# Mutating a minibinder against a DUF1876 domain-containing protein

A lone tryptophan sits on a strand of the target, a DUF1876 domain-containing protein, beside a helical face rich in alanine and leucine. A 93-residue minibinder was mutated against this site. All structures and binding outcomes here were estimated by computation, and none was measured.

Target sequence: MAMKALLEWHIDLGFQEIGHRDTRTAVSLRLPDNTELHAEGHARKHPDDPRQTQVGEELAAARALNELARQLLAKAADDIEHATHIPAHPTM

Starting binder: DLLTEAEIYALAKIKLLIYLRLILKNKNKNKNRISITLEFDSGFSFSDFMDDLYKEFKRAKGKFDPEVVKMIKKFFRKYGYDVDDEEEEEEES

Predicted starting complex, target first:
């Protein structure tokens, strides 16, 4: 049997229009360790812009992904800190 | 080993910031959900991945909202890429 380092990331983005002017994007990410991270982004459509849905979705998604990236960085830092502290001196 | 894990998570951040390109490519007016699966295996090269992302960003930055472009520029600048190009006065004629 061969063991390979396969890492799969599952990302779902959902777009929801609220009224005619607001777009909300919800993003979820499942990591290989089955941790799930969730973030949201929101954008408001300008009244004088005639082509609106795609611009609002783009900005809302960007904001959701930026927040998700912050959560990922925090998780990575926590994982490193946890591993470096684990077995210095177990006795008391 | 532990450094490898941290690299993978930092790479995930990079990939997520560039997911805007994927969203633009896969957009459909009739769809309100997008699902993406990314696989990484032992042949993965961080520098090649960063170079590919940088090329994709430069080709597509005119298609992004200016606020999104600023977010992506800050990211690439942190990793040493040149994103402060003045548009050269080219031979637009």
């Amino acid at each position: 049997m061969a063991m390979k380092a396969l890492l799969e990331w599952h990302i779902d983005l959902g777009f929801q229009e609220i009224g005619h002017r607001d777009t909300r994007t919800a993003v979820s990410l499942r990591l290989p360790d089955n941790t799930e991270l969730h973030a949201e982004g929101h954008a408001r459509k300008h009244p004088d812009d005639p082509r609106q849905t795609q611009v609002g979705e783009e900005l809302a998604a960007a904001r959701a992904l930026n927040e998700l990236a912050r959560q990922l960085l925090a998780k990575a830092a926590d994982d490193i800190e946890h591993a470096t502290h684990i077995p210095a001196h177990p006795t008391m | 080993d532990l450094l490898t894990e941290a690299e993978i998570y930092a790479l995930a951040k990079i990939k997520l910031l560039i997911y805007l390109r994927l969203i633009l490519k896969n957009k459909n007016k009739n769809k309100n959900r997008i699902s993406i699966t990314l696989e990484f295996d032992s042949g993965f090269s961080f520098s090649d991945f960063m170079d590919d992302l940088y090329k994709e960003f430069k080709r597509a930055k005119g298609k992004f909202d200016p606020e999104v472009v600023k977010m992506i520029k800050k990211f690439f600048r942190k990793y040493g890429y040149d994103v402060d190009d003045e548009e050269e006065e080219e031979e637009e004629s």

At the start, binder strand residues I34 to F40 paired with the target strand from L7 to L13. The binder's first helix lay against target W9, A61, A62, L65 and A69, and its third helix reached target A62 and R63. Each variant was built on the best design so far, the working design. Mutations always refer to the binder.

## Y19T and E67W

Y19, in the first helix, had no steady target contact, while E67, in the third, formed a salt bridge with target R63. The predicted interface was worse than the working design's. No reliable pose emerged, leaving the lost charge pair as only a possible cause.

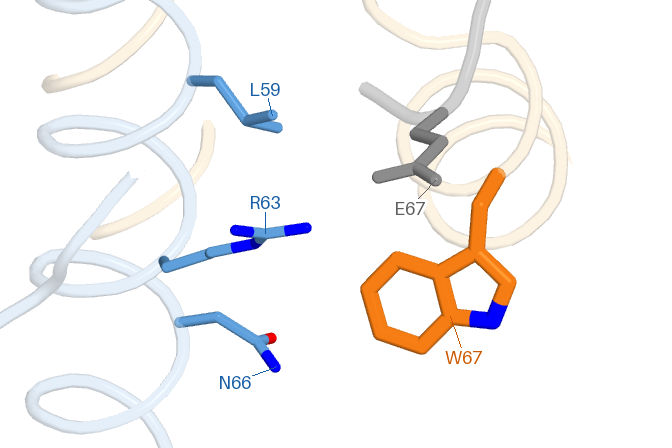
E67W overlaid on the earlier pose near target L59, R63 and N66, with the old side chain gray, the new one orange and target residues blue. Dashes in these pictures mark polar contacts in a single prediction; the text follows the consensus of the predictions, so the two can differ.

## L20S and D65E

Helical L20 rested on target A61, A62 and L65, and loop residue D65 made a backbone hydrogen bond to target E58. Predicted affinity held about steady, and neither mutation was kept. S20 lost the packing. E65 retained the bond and reached target V55, perhaps compensating, though its charge lay near target E58.

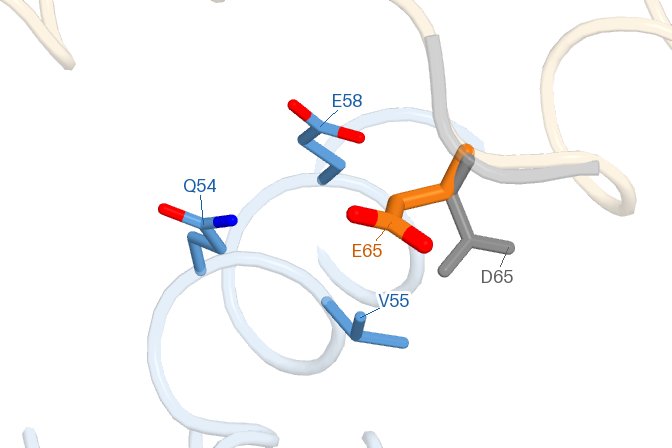
D65E beside target Q54, V55 and E58, with the old binder overlaid on the new pose.

## D1S, I36F, F64M and D65Y

Terminal D1 had no steady contact, and strand residue I36 bonded to the backbone of target I11. In the loop, F64 grazed target E58 and D65 hydrogen-bonded to it. The variant won on predicted affinity and became the working design.

F36 added packing against target I11 and L13, and Y65 against target V55 and L59, both keeping their backbone bonds. S1 and M64 added no contacts. The two rings plausibly helped by covering hydrophobic surface, although neither was tested alone.

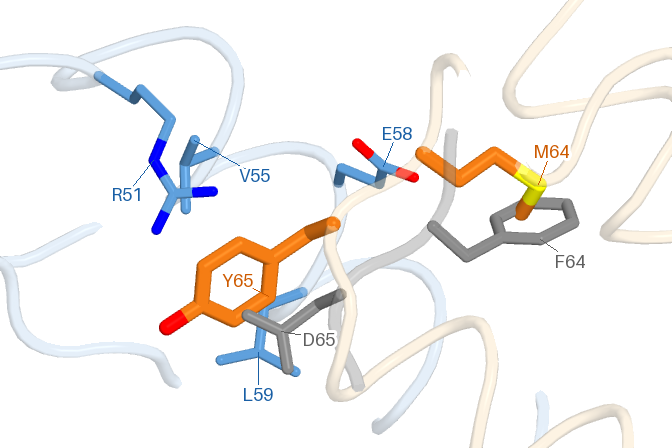
D65Y and F64M near target R51, V55, E58 and L59.

## A12Q, K27M, R33K and E67L

Helical A12 brushed target A69 and L73, and strand residue R33 brushed target L13 and G14. Loop residue K27 and helical E67 formed salt bridges with target E57 and R63, respectively. The computed verdict was strongly detrimental, and the pose was uncertain. Removing both bridges may have contributed, as may crowding at position 12.

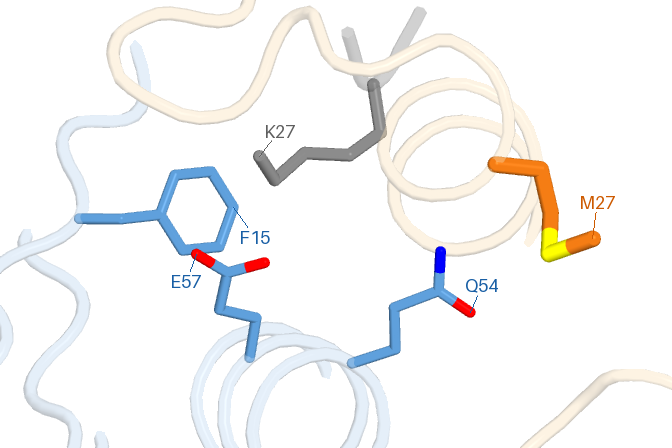
K27M overlaid on the earlier pose near target F15, Q54 and E57.

## K27T and M71F

Besides its salt bridge, K27 lay against target F15, while M71, in the third helix, touched target A62 and N66. These mutations sharply reduced predicted binding. The complex could not be modelled with confidence. Threonine lacks lysine's reach and charge, and a rigid ring may fit poorly in methionine's place.

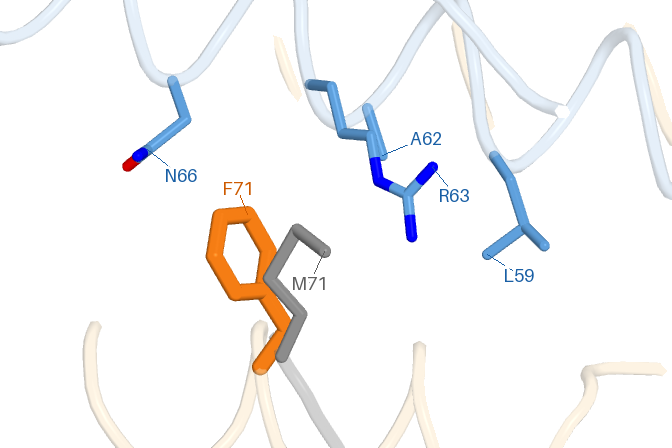
M71F near target L59, A62, R63 and N66.

## E5G and Y9Q

Neither E5 nor Y9, both in the first helix, touched the target steadily. The modelled interface came out worse than the working design's. Q9 reached target W9 and L72, but the binder shifted, and Y65 lost its hold on target E58 and L59. Glycine may also have loosened the helix.

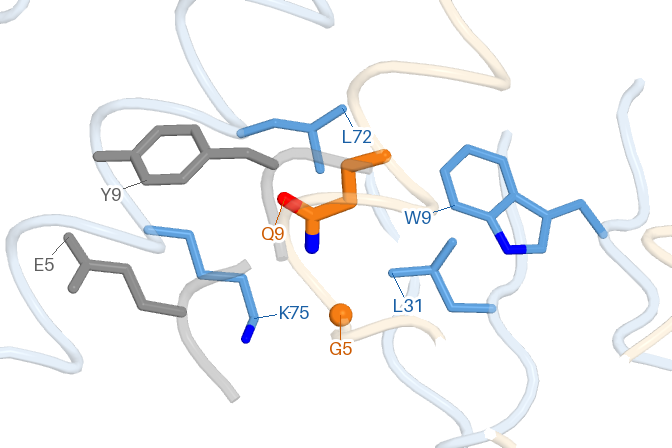
Y9Q and E5G near target W9, L31, L72 and K75, with the old binder overlaid on the new pose.

## F36I, E39Y, F40D and V68H

Along the strand, F36 contacted target I11 and L13, E39 lay against target E8, and F40 touched target L7 and W9. Helical V68 met target E58, L59 and A62. Predicted affinity declined.

The strand slipped out of register: I36 now paired with target W9, and D40 with target K4. Backbone bonds to target L13 and F15 disappeared, as did the K27 salt bridge. The two phenylalanines may have helped fix the alignment.

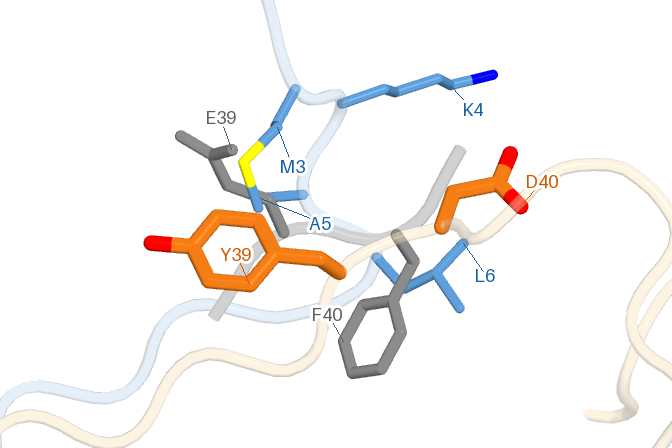
F40D and E39Y near target M3, K4, A5 and L6, with the old binder overlaid on the new pose.

## N32G and L38I

Loop residue N32 bonded to the backbone of target F15, and strand residue L38 to that of target W9 while touching target I11. The variant lost to the working design on predicted affinity. Both bonds survived, but neither I38 nor F36 packed against target I11. Isoleucine, which branches close to the backbone, may fill this space less well.

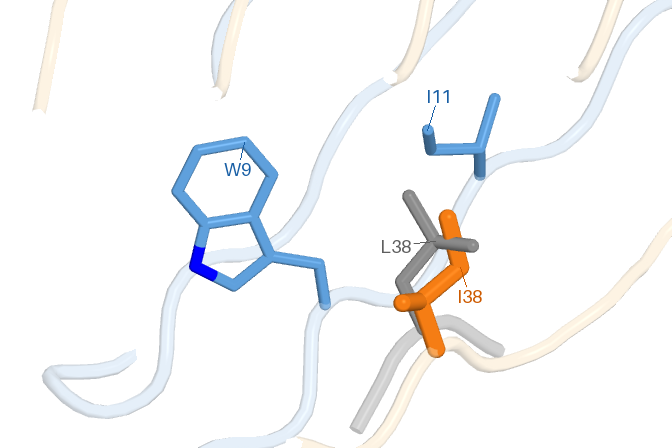
L38I beside target W9 and I11.

## K13I and S42L

K13, in the first helix, had no steady contact in the working design, and S42, just past the strand, grazed target A5. The computed verdict was strongly beneficial, and both mutations were carried forward.

I13 settled against target A69 and L72, a nonpolar patch better suited to isoleucine than to a charged lysine. L42 extended the backbone pairing to target A5 and packed against target A5 and L7. Elsewhere, binder E5 gained a salt bridge with target K75, although T37 and Y65 lost hydrogen bonds. Either mutation, or both, could have driven the gain.

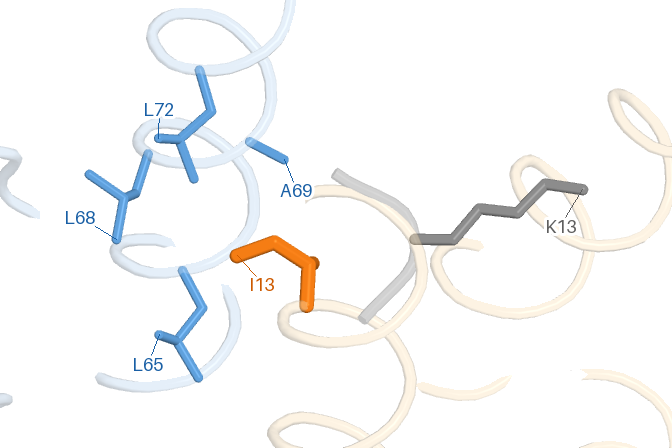
K13I near target L65, L68, A69 and L72, with the old binder overlaid on the new pose.

## Y9T, R21Y, L38H and F75H

Y9 now nestled among target W9, L31, L72 and A76 and hydrogen-bonded to target K75. Helical R21 formed a salt bridge with target E58, L38 touched target W9, and F75, in the third helix, touched target A69. The mutations cut predicted binding heavily.

T9 retained only target L72, Y21 lost contact, and H38 switched its backbone partner to target L7. H75 hydrogen-bonded to target N66. Smaller or more polar side chains probably left the hydrophobic surface poorly covered.

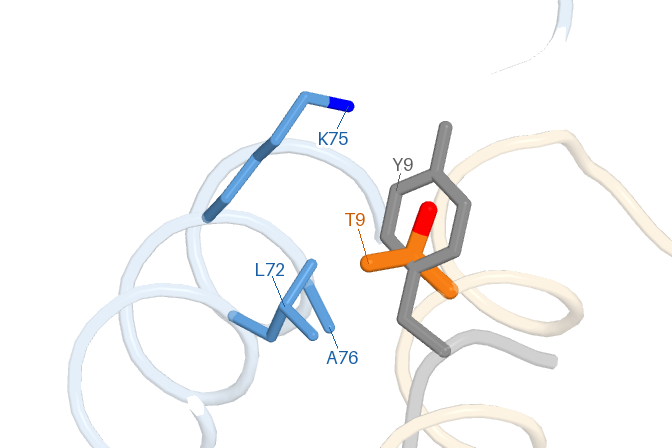
Y9T near target L72, K75 and A76, with the old binder overlaid on the new pose.

## L20A, L38I, M71F and F75M

L20 rested on target E58, A61 and A62, and L38 on target W9. M71 contacted target A62, R63 and N66, and F75 target A69. The predicted interface was far worse than the working design's.

A20 barely reached the target, I38 traded side-chain contact with target W9 for I11, and F71 and M75 moved along the target helix. Binder E5 and Y9 both let go of target K75. Altered helix packing was a plausible cause, but shrinking L20 had been tolerated earlier alongside D65E.

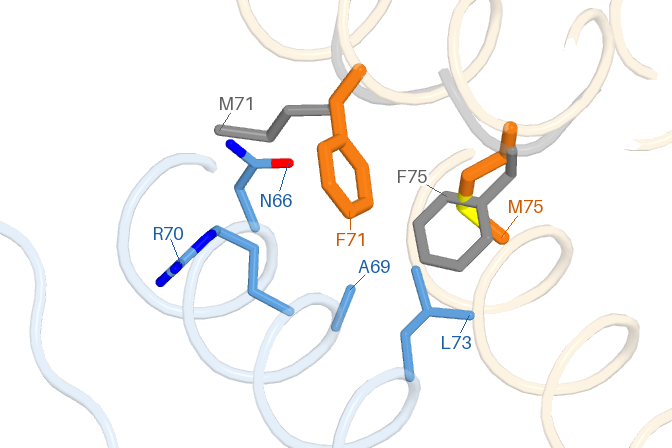
M71F and F75M near target N66, A69, R70 and L73, with the old binder overlaid on the new pose.

## E5I and F40V

E5 paired with target K75 and lay against target A76 and D79, while F40 packed on target L7. Modelled affinity fell. I5 made no steady contact, and V40 kept its backbone bond but touched target W9 instead. Binder Y9 also lost its bond to target K75, suggesting a looser grip at this end of the site.

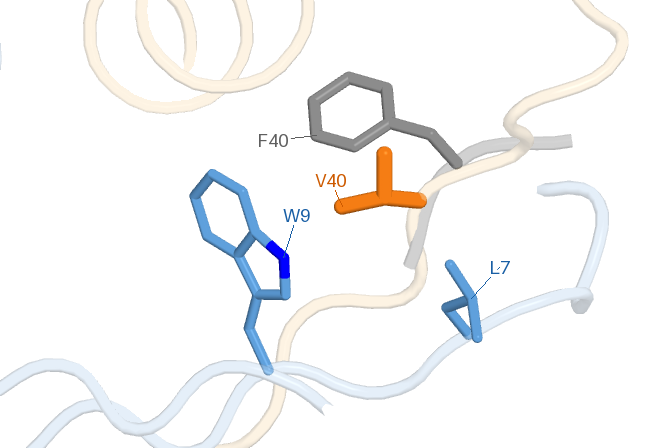
F40V beside target L7 and W9.

## L38F and E39A

L38 touched target W9, and E39 sat beside the like-charged target E8. The variant roughly tied on predicted affinity and was not kept. F38 reached both target W9 and I11, but binder F36 lost target L13, so the packing may simply have been redistributed. Removing the like charge brought no evident gain in this pairing.

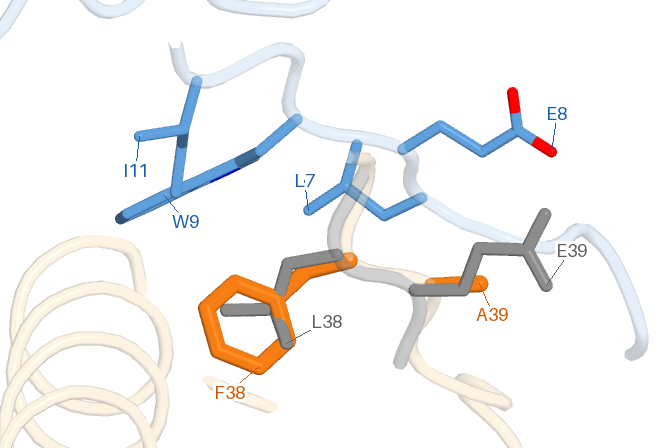
L38F and E39A beside target L7, E8, W9 and I11.

## R21Q, L24K, E39A and E67K

R21 and E67 formed salt bridges with target E58 and R63, respectively. Helical L24 lay against target F15, E57 and E58, and E39 against target E8. By computation, the set was severely detrimental.

The pose shifted, and Q21, K24 and K67 all lacked steady contact. Since E39A had appeared in a neutral variant, the helical mutations were likelier causes, including the positive charge introduced near target R63.

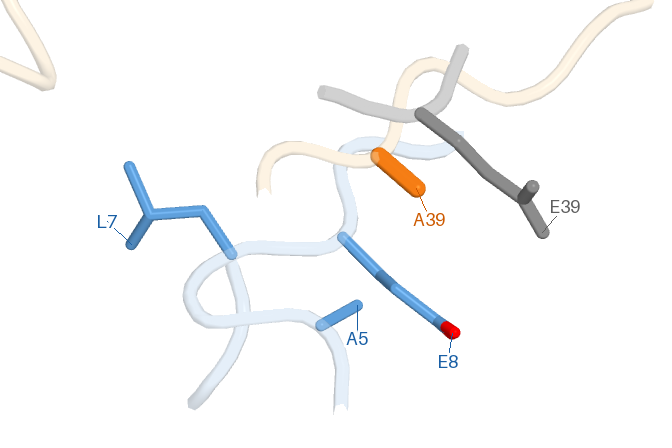
E39A beside target A5, L7 and E8.

## V68N and E92N

V68 lightly touched target L59 and A62, and E92, in the tail, had no steady contact. The pair greatly reduced predicted binding. N68 still grazed target A62, while binder M71 and E5 lost some packing. Asparagine may suit this nonpolar spot poorly, but the contacts did not explain so large a drop.

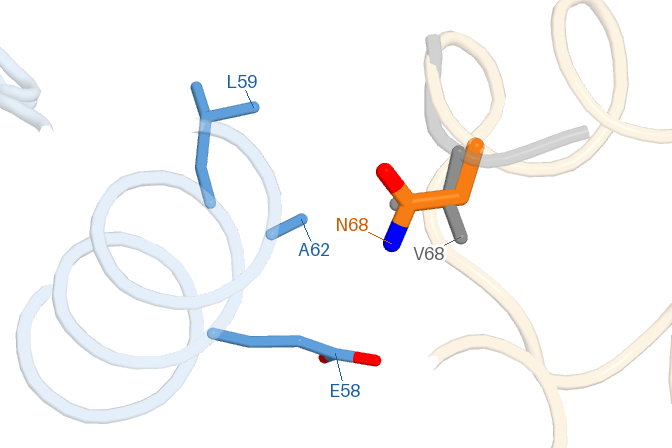
V68N near target E58, L59 and A62.

## L16G, E39S, F40V and D41P

Helical L16 packed against target I11 and L65. On the strand, E39 touched target E8, F40 touched target L7, and D41 formed a salt bridge with target K4. The modelled interface was worse than the working design's.

G16 barely reached target L65, and the salt bridges to target K4 and K75 vanished, though S39 and V40 stayed in contact. Glycine probably left a cavity, and proline may have strained the strand.

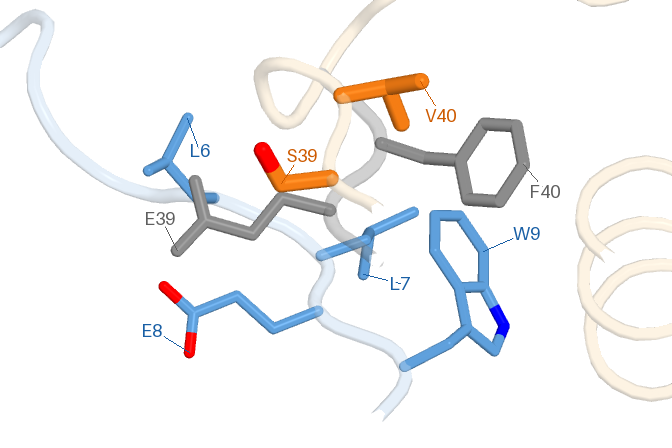
F40V and E39S beside target L6, L7, E8 and W9.

## L42Y and V68I

L42 bonded to the backbone of target A5 and touched target L7, while V68 brushed target L59 and A62. Predicted affinity was about unchanged, so the working design stayed. Y42 lay along target M3, K4 and A5, and I68 packed against target E58, L59 and A62. Lost backbone bonds at binder positions 40 and 42 may have offset that packing.

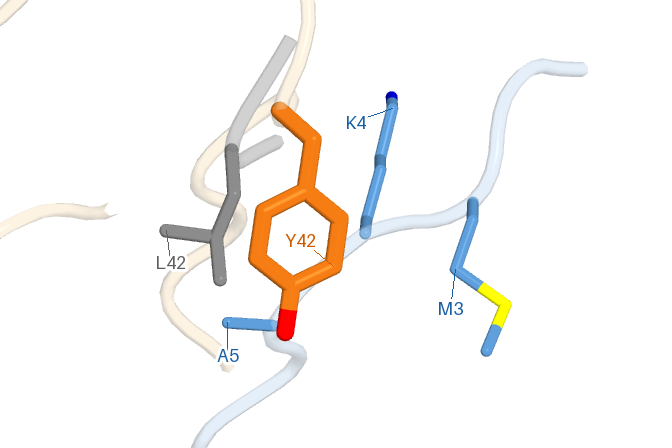
L42Y near target M3, K4 and A5, with the old binder overlaid on the new pose.

## What this target wants from a binder

The best design carried D1S, K13I, I36F, S42L, F64M and D65Y. It had a confidently modelled interface and was predicted to bind far better than the start.

Final binder: SLLTEAEIYALAIIKLLIYLRLILKNKNKNKNRISFTLEFDLGFSFSDFMDDLYKEFKRAKGKMYPEVVKMIKKFFRKYGYDVDDEEEEEEES

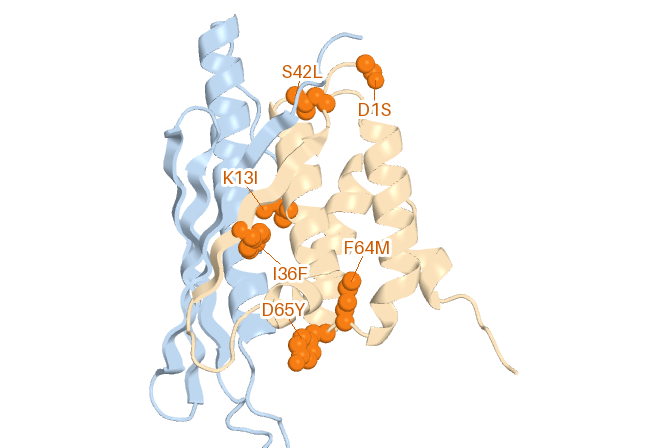
The whole final complex, with the target pale blue, the binder pale orange and side chains that differ from the start as orange spheres.

The predictions favored a binder whose residues 32 to 42 paired in register with the target backbone from F15 to A5. Large hydrophobic side chains suited this stretch: F36 over target I11 and L13, leucine or phenylalanine at 38 against target W9, and F40 and L42 on target L7.

On the helical face, they favored binder Y9 beside target W9 and L72, I13 on target A69 and L72, L16 on target L65, and L24 near target F15. Binder Y65, valine or isoleucine at 68, M71 and F75 covered the target helix from E58 to A69. Around the rim, binder E5, R21, K27, D41 and E67 complemented target K75, E58, E57, K4 and R63, respectively.

Variants that removed those charges, put glycine in the first helix, or introduced polar residues at 38, 40 or 68 fared worse in the predictions, as did those carrying L38I, F40V or M71F. Because every variant combined mutations, these preferences remain inferences.